Client: What are the two sequences?

Consultant: The target is the bacterial sulfur carrier protein ThiS: MMELTVNGKKQQFENVSNIIDLLNALEIQRDQVAVMVNGDVIRRADHPTTQLHDGDAVEIITIVGGGA

The starting binder is a nanobody, numbered sequentially along its chain: QVKLEESGGGLVQAGGSLRLSCAASGRTDSIPAMGWFRQTPGKERELVAAIIIVLDEIHYADSVKGRFTISRDNAKSTVYLQMNSLKPEDTAVYYCAAQLRGEMNPYWGPGTQVTVSS

The predicted pose of the binder on its target:
């Protein structure tokens, strides 16, 4: 059980350890967003290896995806 | 609170150029991304161009690549859309969008009409 703040909303997640896990749990297509963690933008290539920790602040940027 | 104001729209002949501006005011230090969308009656709003400000990363719709250029003023929360080689198919209401930290839904400007005559 991990608590993250996602776009300003606190949410609880099971079985989430990296950015890909989070996007899957939110049903967000990876190629449709950009992601920031604790103020740092994370390159898409680094999503699978970027671990999330309890209390992290995540910003998902959706306007780059063409359909949002 | 953020307020967006578009300007620069109008009527132009095919092949011509327009430059749109979108000025953001308010909590502008909280805007990681801004962009331009357009909408024609009966269709969904579509992305034209967007910039992720902290990365200086730019995204374009395929239909405008090579013709439109998004840019920003480094000192201000203002983005521009230079539209060259305009076609009648580019006729639409163009909306500025800003995505703020802590909010999933973007803020939208009131829109500016661009009309390209043949």

Client: Where do they meet?

Consultant: The site includes the target's strand residues Ala34, Met36 and Glu59 to Ile61, its loop residues Asn7 and Val41, and the stretch from Thr62 to Gly66 near its C-terminus. All three binder CDR loops and some framework take part. Every structure and outcome here is computed, not measured. Each trial is compared with the parent sequence, meaning the best design so far.

Client: Take R101Q, in CDR3. Is that variant predicted to be a stronger binder than the parent sequence, or a weaker one?

Consultant: Neither; it is predicted to bind equivalently. The binder's Arg101 rests against the target's Met36, while the shorter, neutral glutamine lies against the target's Glu59. One contact seems to substitute for the other, and arginine stays.

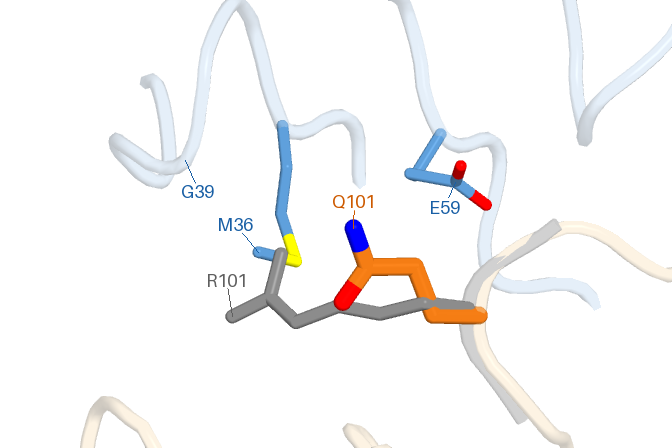
R101Q near the target's Met36, Gly39 and Glu59, with the old side chain gray, the new one orange and target residues blue. These views use one predicted model apiece and draw its polar contacts as dashes; some don't hold up in repeat predictions, and the text doesn't count them.

Client: Suppose someone swaps in A97G. Would that be an upgrade for predicted binding?

Consultant: No, more of a wash. Either residue at this CDR3 position only grazes the target's Ile63. Elsewhere, the binder's Ile52 reaches the target's Ala34 and its Glu57 forms a salt bridge with the target's Arg44, but its Gln99 loses a hydrogen bond to the backbone of the target's Ile60. These shifts may cancel. Alanine is retained.

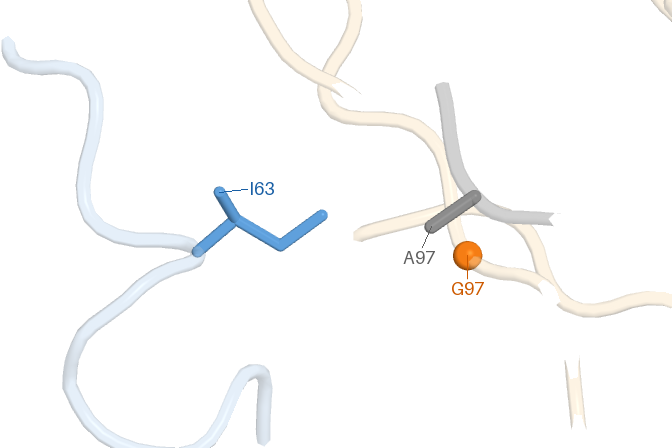
A97G beside the target's Ile63.

Client: In which direction does R101L push predicted binding?

Consultant: Nowhere; it stays put. Leucine also trades the target's Met36 for Glu59. The binder gains a contact from Leu55 to the target's Ala34, plus that same salt bridge. However, its Gln99 and Pro106 stop nestling against the target's Ile63, and its Glu103 loses a backbone hydrogen bond to the target's Asn7. The parent sequence stands.

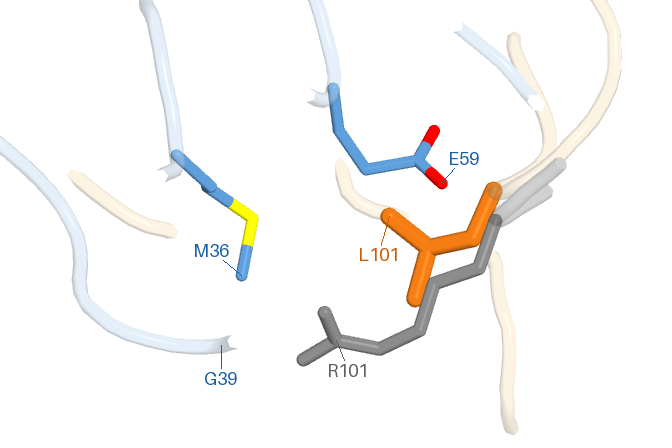
R101L with the target's Met36, Gly39 and Glu59.

Client: Does I58P, in CDR2, give a stronger or a weaker binder in the models?

Consultant: A stronger one, as modelled, and it becomes the parent sequence. Neither isoleucine nor proline here keeps steady contact with the target, but the binder's Ala50 now touches the target's Ile63. Proline restricts the backbone, so it may hold CDR2 in a useful shape, though that is an inference.

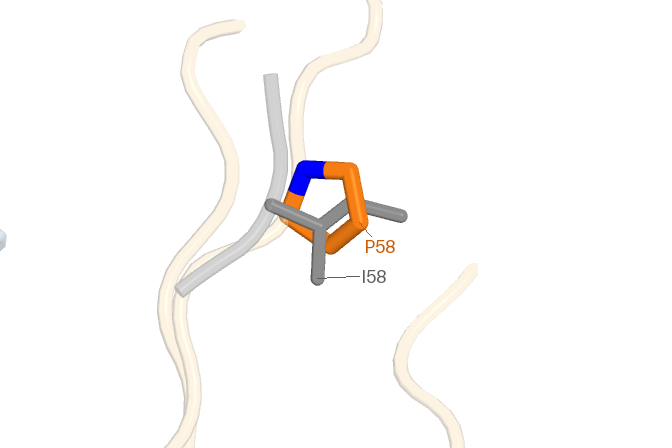
I58P, with no target residue close enough to be drawn.

Client: Would swapping in Q99S be a predicted upgrade?

Consultant: No, a downgrade. From CDR3, the binder's Gln99 hydrogen-bonds to the backbone of the target's Ile60, Thr62 and Ile63, makes a further hydrogen bond to Thr62, and fits against Ile61 and Ile63. Serine merely brushes Ile61 through Ile63, and the binder's Leu47 loses the target's Gly66. Serine is polar too, but apparently lacks the reach of glutamine's amide, which can both donate and accept hydrogen bonds. Glutamine stays.

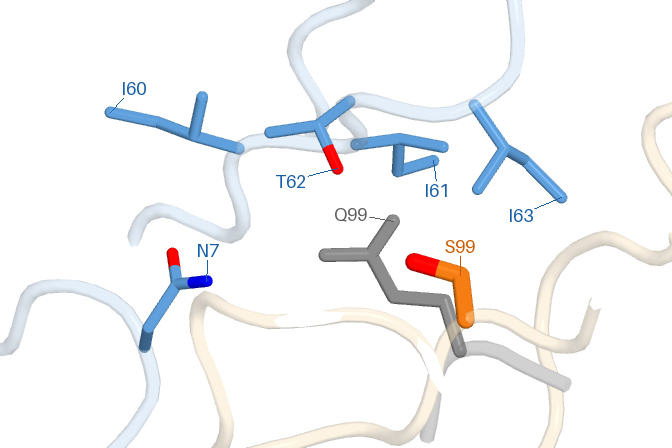
Q99S with the target's Asn7 and Ile60 through Ile63.

Client: With Pro58 in place, which way does R101L move predicted binding?

Consultant: It stays level. In this parent sequence, the binder's Arg101 already lies against the target's Glu59, and leucine does likewise. Opposite charges might look valuable here, but removing the positive one has no evident cost. The replacement is not adopted.

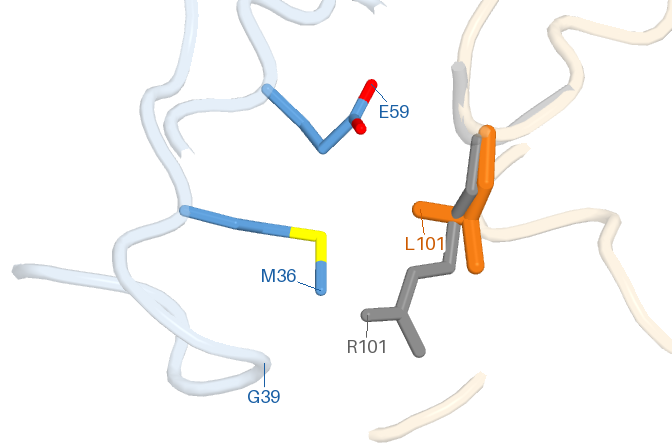
R101L in the Pro58 background, near the target's Met36, Gly39 and Glu59.

Client: Is the R101K variant expected to bind more strongly or more weakly?

Consultant: Neither; the prediction is about equal. Lysine preserves both the positive charge and the contact with the target's Glu59, so little changes. Arginine remains.

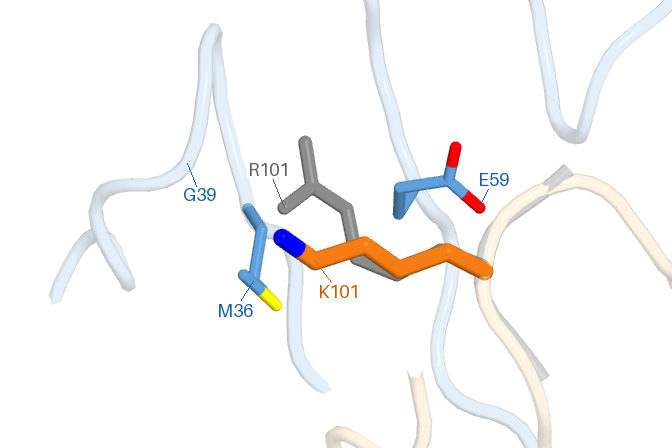
R101K alongside the target's Met36, Gly39 and Glu59.

Client: Suppose G35N goes in. Is that an upgrade in the predictions?

Consultant: No, a large predicted downgrade. The binder's Gly35, at the end of CDR1, only skims the target's Ile63, and asparagine yields no reliable bound arrangement. Glycine may leave room that a larger, polar side chain would crowd, or it may matter to the nanobody's own fold. It is kept.

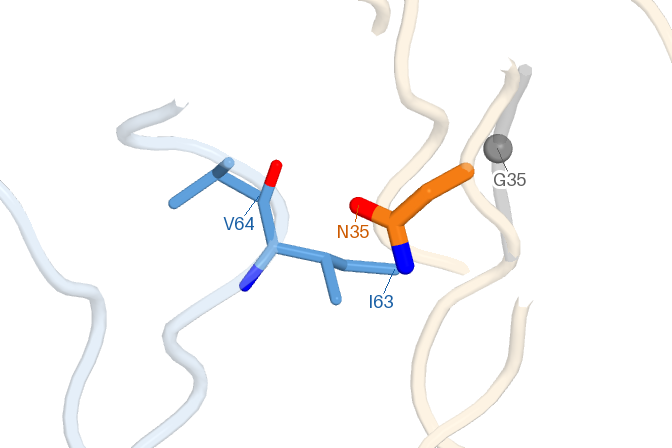
G35N laid onto the parent sequence's pose, with the target's Ile63 and Val64.

Client: Where does R101N send predicted binding?

Consultant: Nowhere in particular. Asparagine sits against the target's Glu59, as arginine does. With charged, neutral polar and hydrophobic residues all faring alike, this binder position seems to ask for no special chemistry. The parent sequence is unchanged.

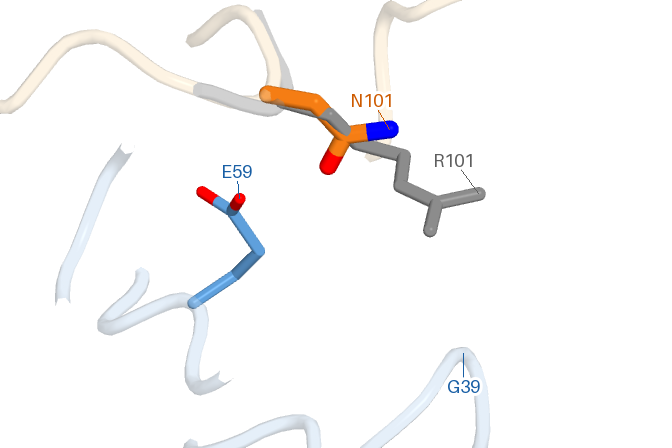
R101N next to the target's Gly39 and Glu59.

Client: Which better describes the modelled G102I variant, stronger or weaker?

Consultant: Far weaker, by prediction. The binder's Gly102, in CDR3, makes a backbone hydrogen bond to the target's Glu59. With isoleucine, the complex has no dependable pose. Such a bond needs a close approach, which a bulky, branched side chain could obstruct, and isoleucine also allows fewer backbone shapes. Glycine stays.

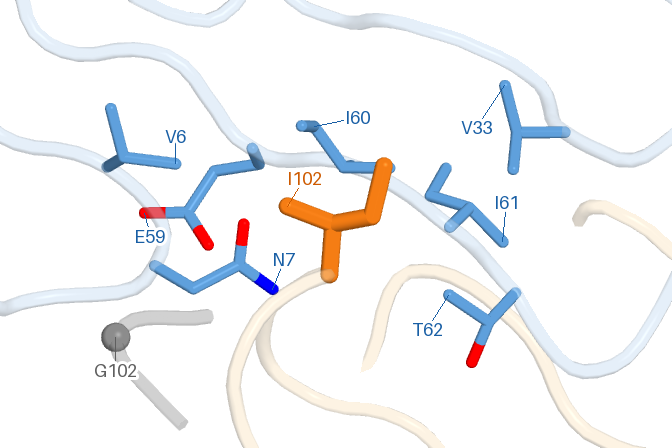
G102I laid onto the parent sequence's pose, with the target's Val6, Asn7, Val33 and Glu59 through Thr62.

Client: If someone swaps in A50S, does predicted binding get an upgrade?

Consultant: No, it comes out about even. The binder's Ala50, in CDR2, makes nonpolar contacts with the target's Ile63 and Val64. Serine exchanges those for a hydrogen bond to that isoleucine's backbone. The new bond plausibly just repays the lost packing and the cost of taking a hydroxyl out of water. Alanine is retained.

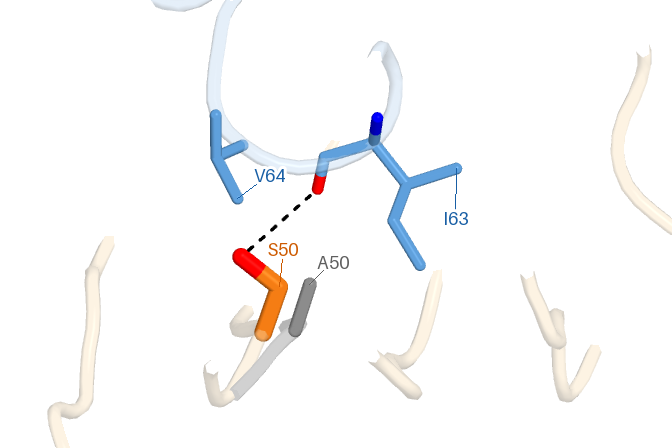
A50S beside the target's Ile63 and Val64.

Client: In which direction does M104A push predicted binding?

Consultant: Downward. The binder's Met104, in CDR3, lies against the target's Asn7, and the alanine variant cannot be placed with confidence. A long, flexible side chain may supply surface contact that a lone methyl group cannot, even against a polar partner. Methionine remains.

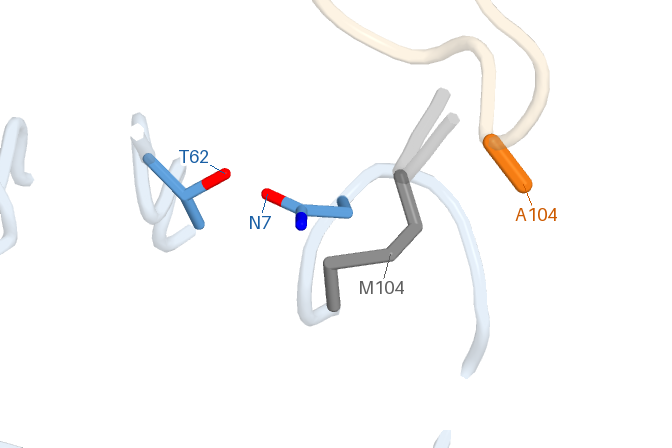
M104A near the target's Asn7 and Thr62.

Client: Is P32F predicted to make a stronger binder or a weaker one?

Consultant: A weaker one. The binder's Pro32, in CDR1, touches the target's Met36, whereas phenylalanine leaves the predicted pose uncertain. A hydrophobic residue should suit a methionine neighbor, so the trouble may be the size and shape of the rigid aromatic ring. The replacement is dropped.

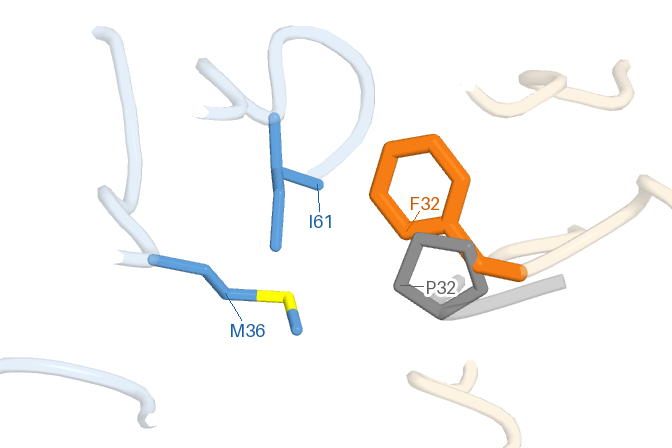
P32F with the target's Met36 and Ile61.

Client: Suppose we swap in L55I. Would the models call that an upgrade?

Consultant: Yes, a predicted upgrade, and it joins the parent sequence. At this CDR2 position, leucine and isoleucine both meet the target's Val41, so the contacts do not explain the gain. Isoleucine branches closer to the backbone, which might improve the fit or steady the loop.

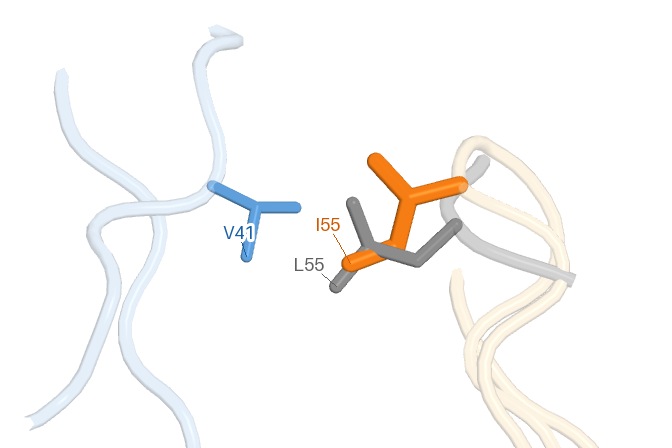
L55I against the target's Val41.

Client: Which way does P32I push predicted binding?

Consultant: Sharply upward, and it is carried forward. Where proline touches only the target's Met36, isoleucine reaches both Met36 and Ile61. The binder's framework residue Leu47 also picks up the target's Val64. Considering phenylalanine's result, this hydrophobic patch appears to suit a branched aliphatic chain that covers more than proline without the bulk of an aromatic ring.

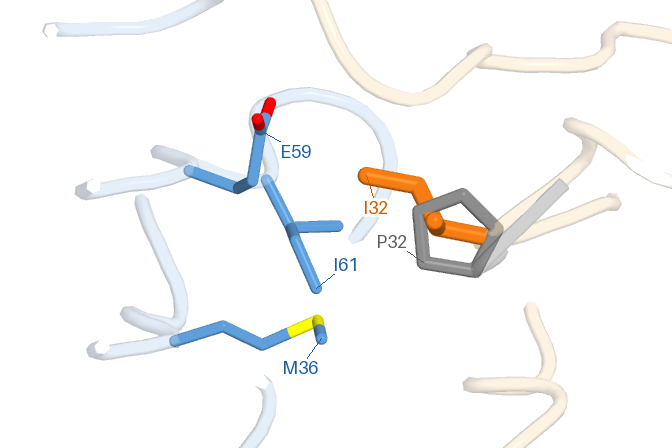
P32I with the target's Met36, Glu59 and Ile61.

Client: Is the I55L variant stronger or weaker than this parent sequence, as computed?

Consultant: Weaker, as computed. Restoring leucine keeps the contact with the target's Val41, but the binder's Ala50 loses the target's Ile63, and its Glu103 loses the backbone hydrogen bond to the target's Asn7. Isoleucine is thus preferred in both backgrounds, perhaps because its shape helps seat the wider interface. It stays.

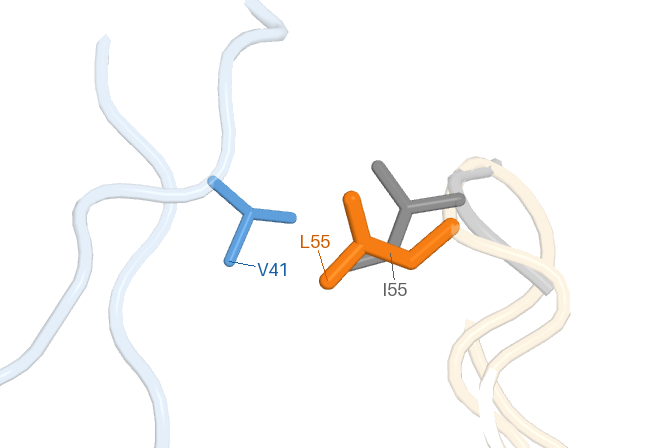
I55L beside the target's Val41.

Client: Would putting in I52M count as an upgrade for predicted binding?

Consultant: No, a downgrade. The binder's Ile52, in CDR2, fits against the target's Ile61 and Val64. Methionine keeps Val64 and reaches Ala34 and Val41, but gives up Ile61. The binder's Val54 gains the target's Met36, while its Leu47 and Ala50 lose the target's Val64 and Ile63, respectively. The longer chain seems to draw the binder away from those hydrophobic residues. Isoleucine is kept.

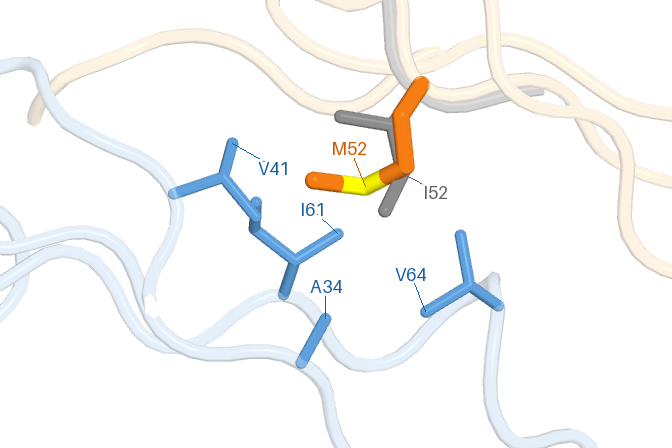
I52M among the target's Ala34, Val41, Ile61 and Val64.

Client: In which direction does I52W move predicted binding?

Consultant: Steeply downward. Tryptophan touches the target's Ala34, Met36, Val41 and Ile61, but loses Val64. The binder adds contacts from Val54 to the target's Met36 and from His59 to the target's Ala68, plus a backbone hydrogen bond from Met104 to the target's Thr62. Yet its Leu47 and Ala50 lose the same partners as with methionine. Extra contacts apparently cannot make up for a poorer fit around the target's Ile63 and Val64, so Ile52 remains.

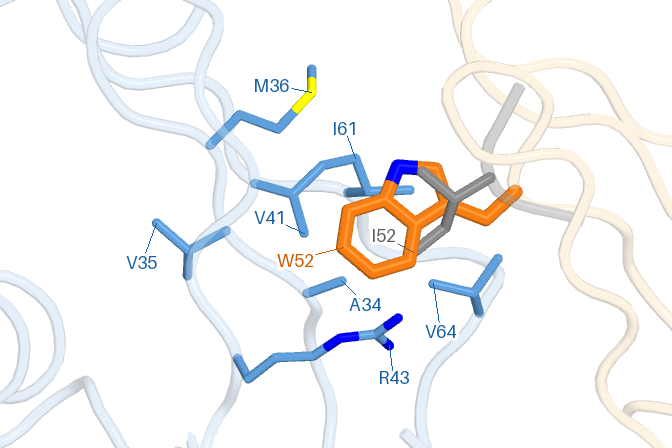
I52W with the target's Ala34, Val35, Met36, Val41, Arg43, Ile61 and Val64.

Client: Which design comes out best overall?

Consultant: The one carrying I58P, L55I and P32I. It is predicted to bind far better than the start, with moderate confidence in the modelled interface: QVKLEESGGGLVQAGGSLRLSCAASGRTDSIIAMGWFRQTPGKERELVAAIIIVIDEPHYADSVKGRFTISRDNAKSTVYLQMNSLKPEDTAVYYCAAQLRGEMNPYWGPGTQVTVSS

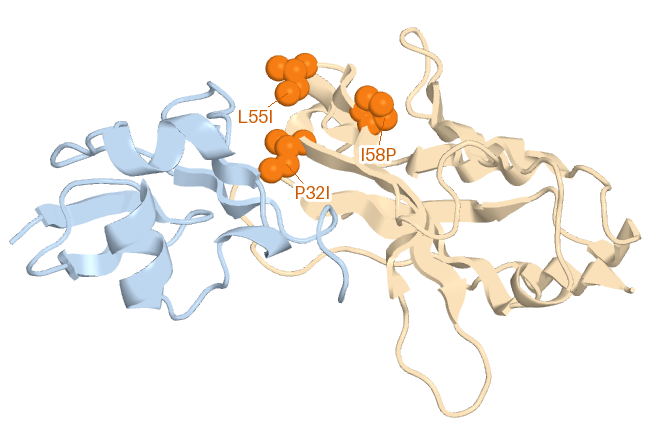
The whole final complex, with the target pale blue, the binder pale orange and side chains that differ from the start shown as orange spheres.

Client: So what does this target want from a binder?

Consultant: The predictions favor well-fitted aliphatic side chains over its hydrophobic surface. On the binder, that means Ile32 against the target's Met36 and Ile61, Ile52 against Ile61 and Val64, and Ile55 against Val41. The binder's Ala33, Phe37, Ala50 and Pro106 surround the target's Ile63, while its Leu47 and His59 meet the target's Val64, though of these only position 50 is varied, and it also accepts serine. Pro58 is favored without direct contact.

In CDR3, they favor Gln99 for hydrogen bonds to the target's backbone, Gly102 for a close approach to the target's Glu59, and the long Met104 beside the target's Asn7. Binder position 101 tolerates varied chemistry, and position 97 takes alanine or glycine.

They argue against enlarging the binder's Gly35 or Gly102, shortening Gln99 or Met104, placing bulky aromatics at 32 or 52, and using methionine at 52 or leucine at 55. Above all, they favor keeping a close fit along the target's Ile61 to Val64 over collecting extra contacts elsewhere.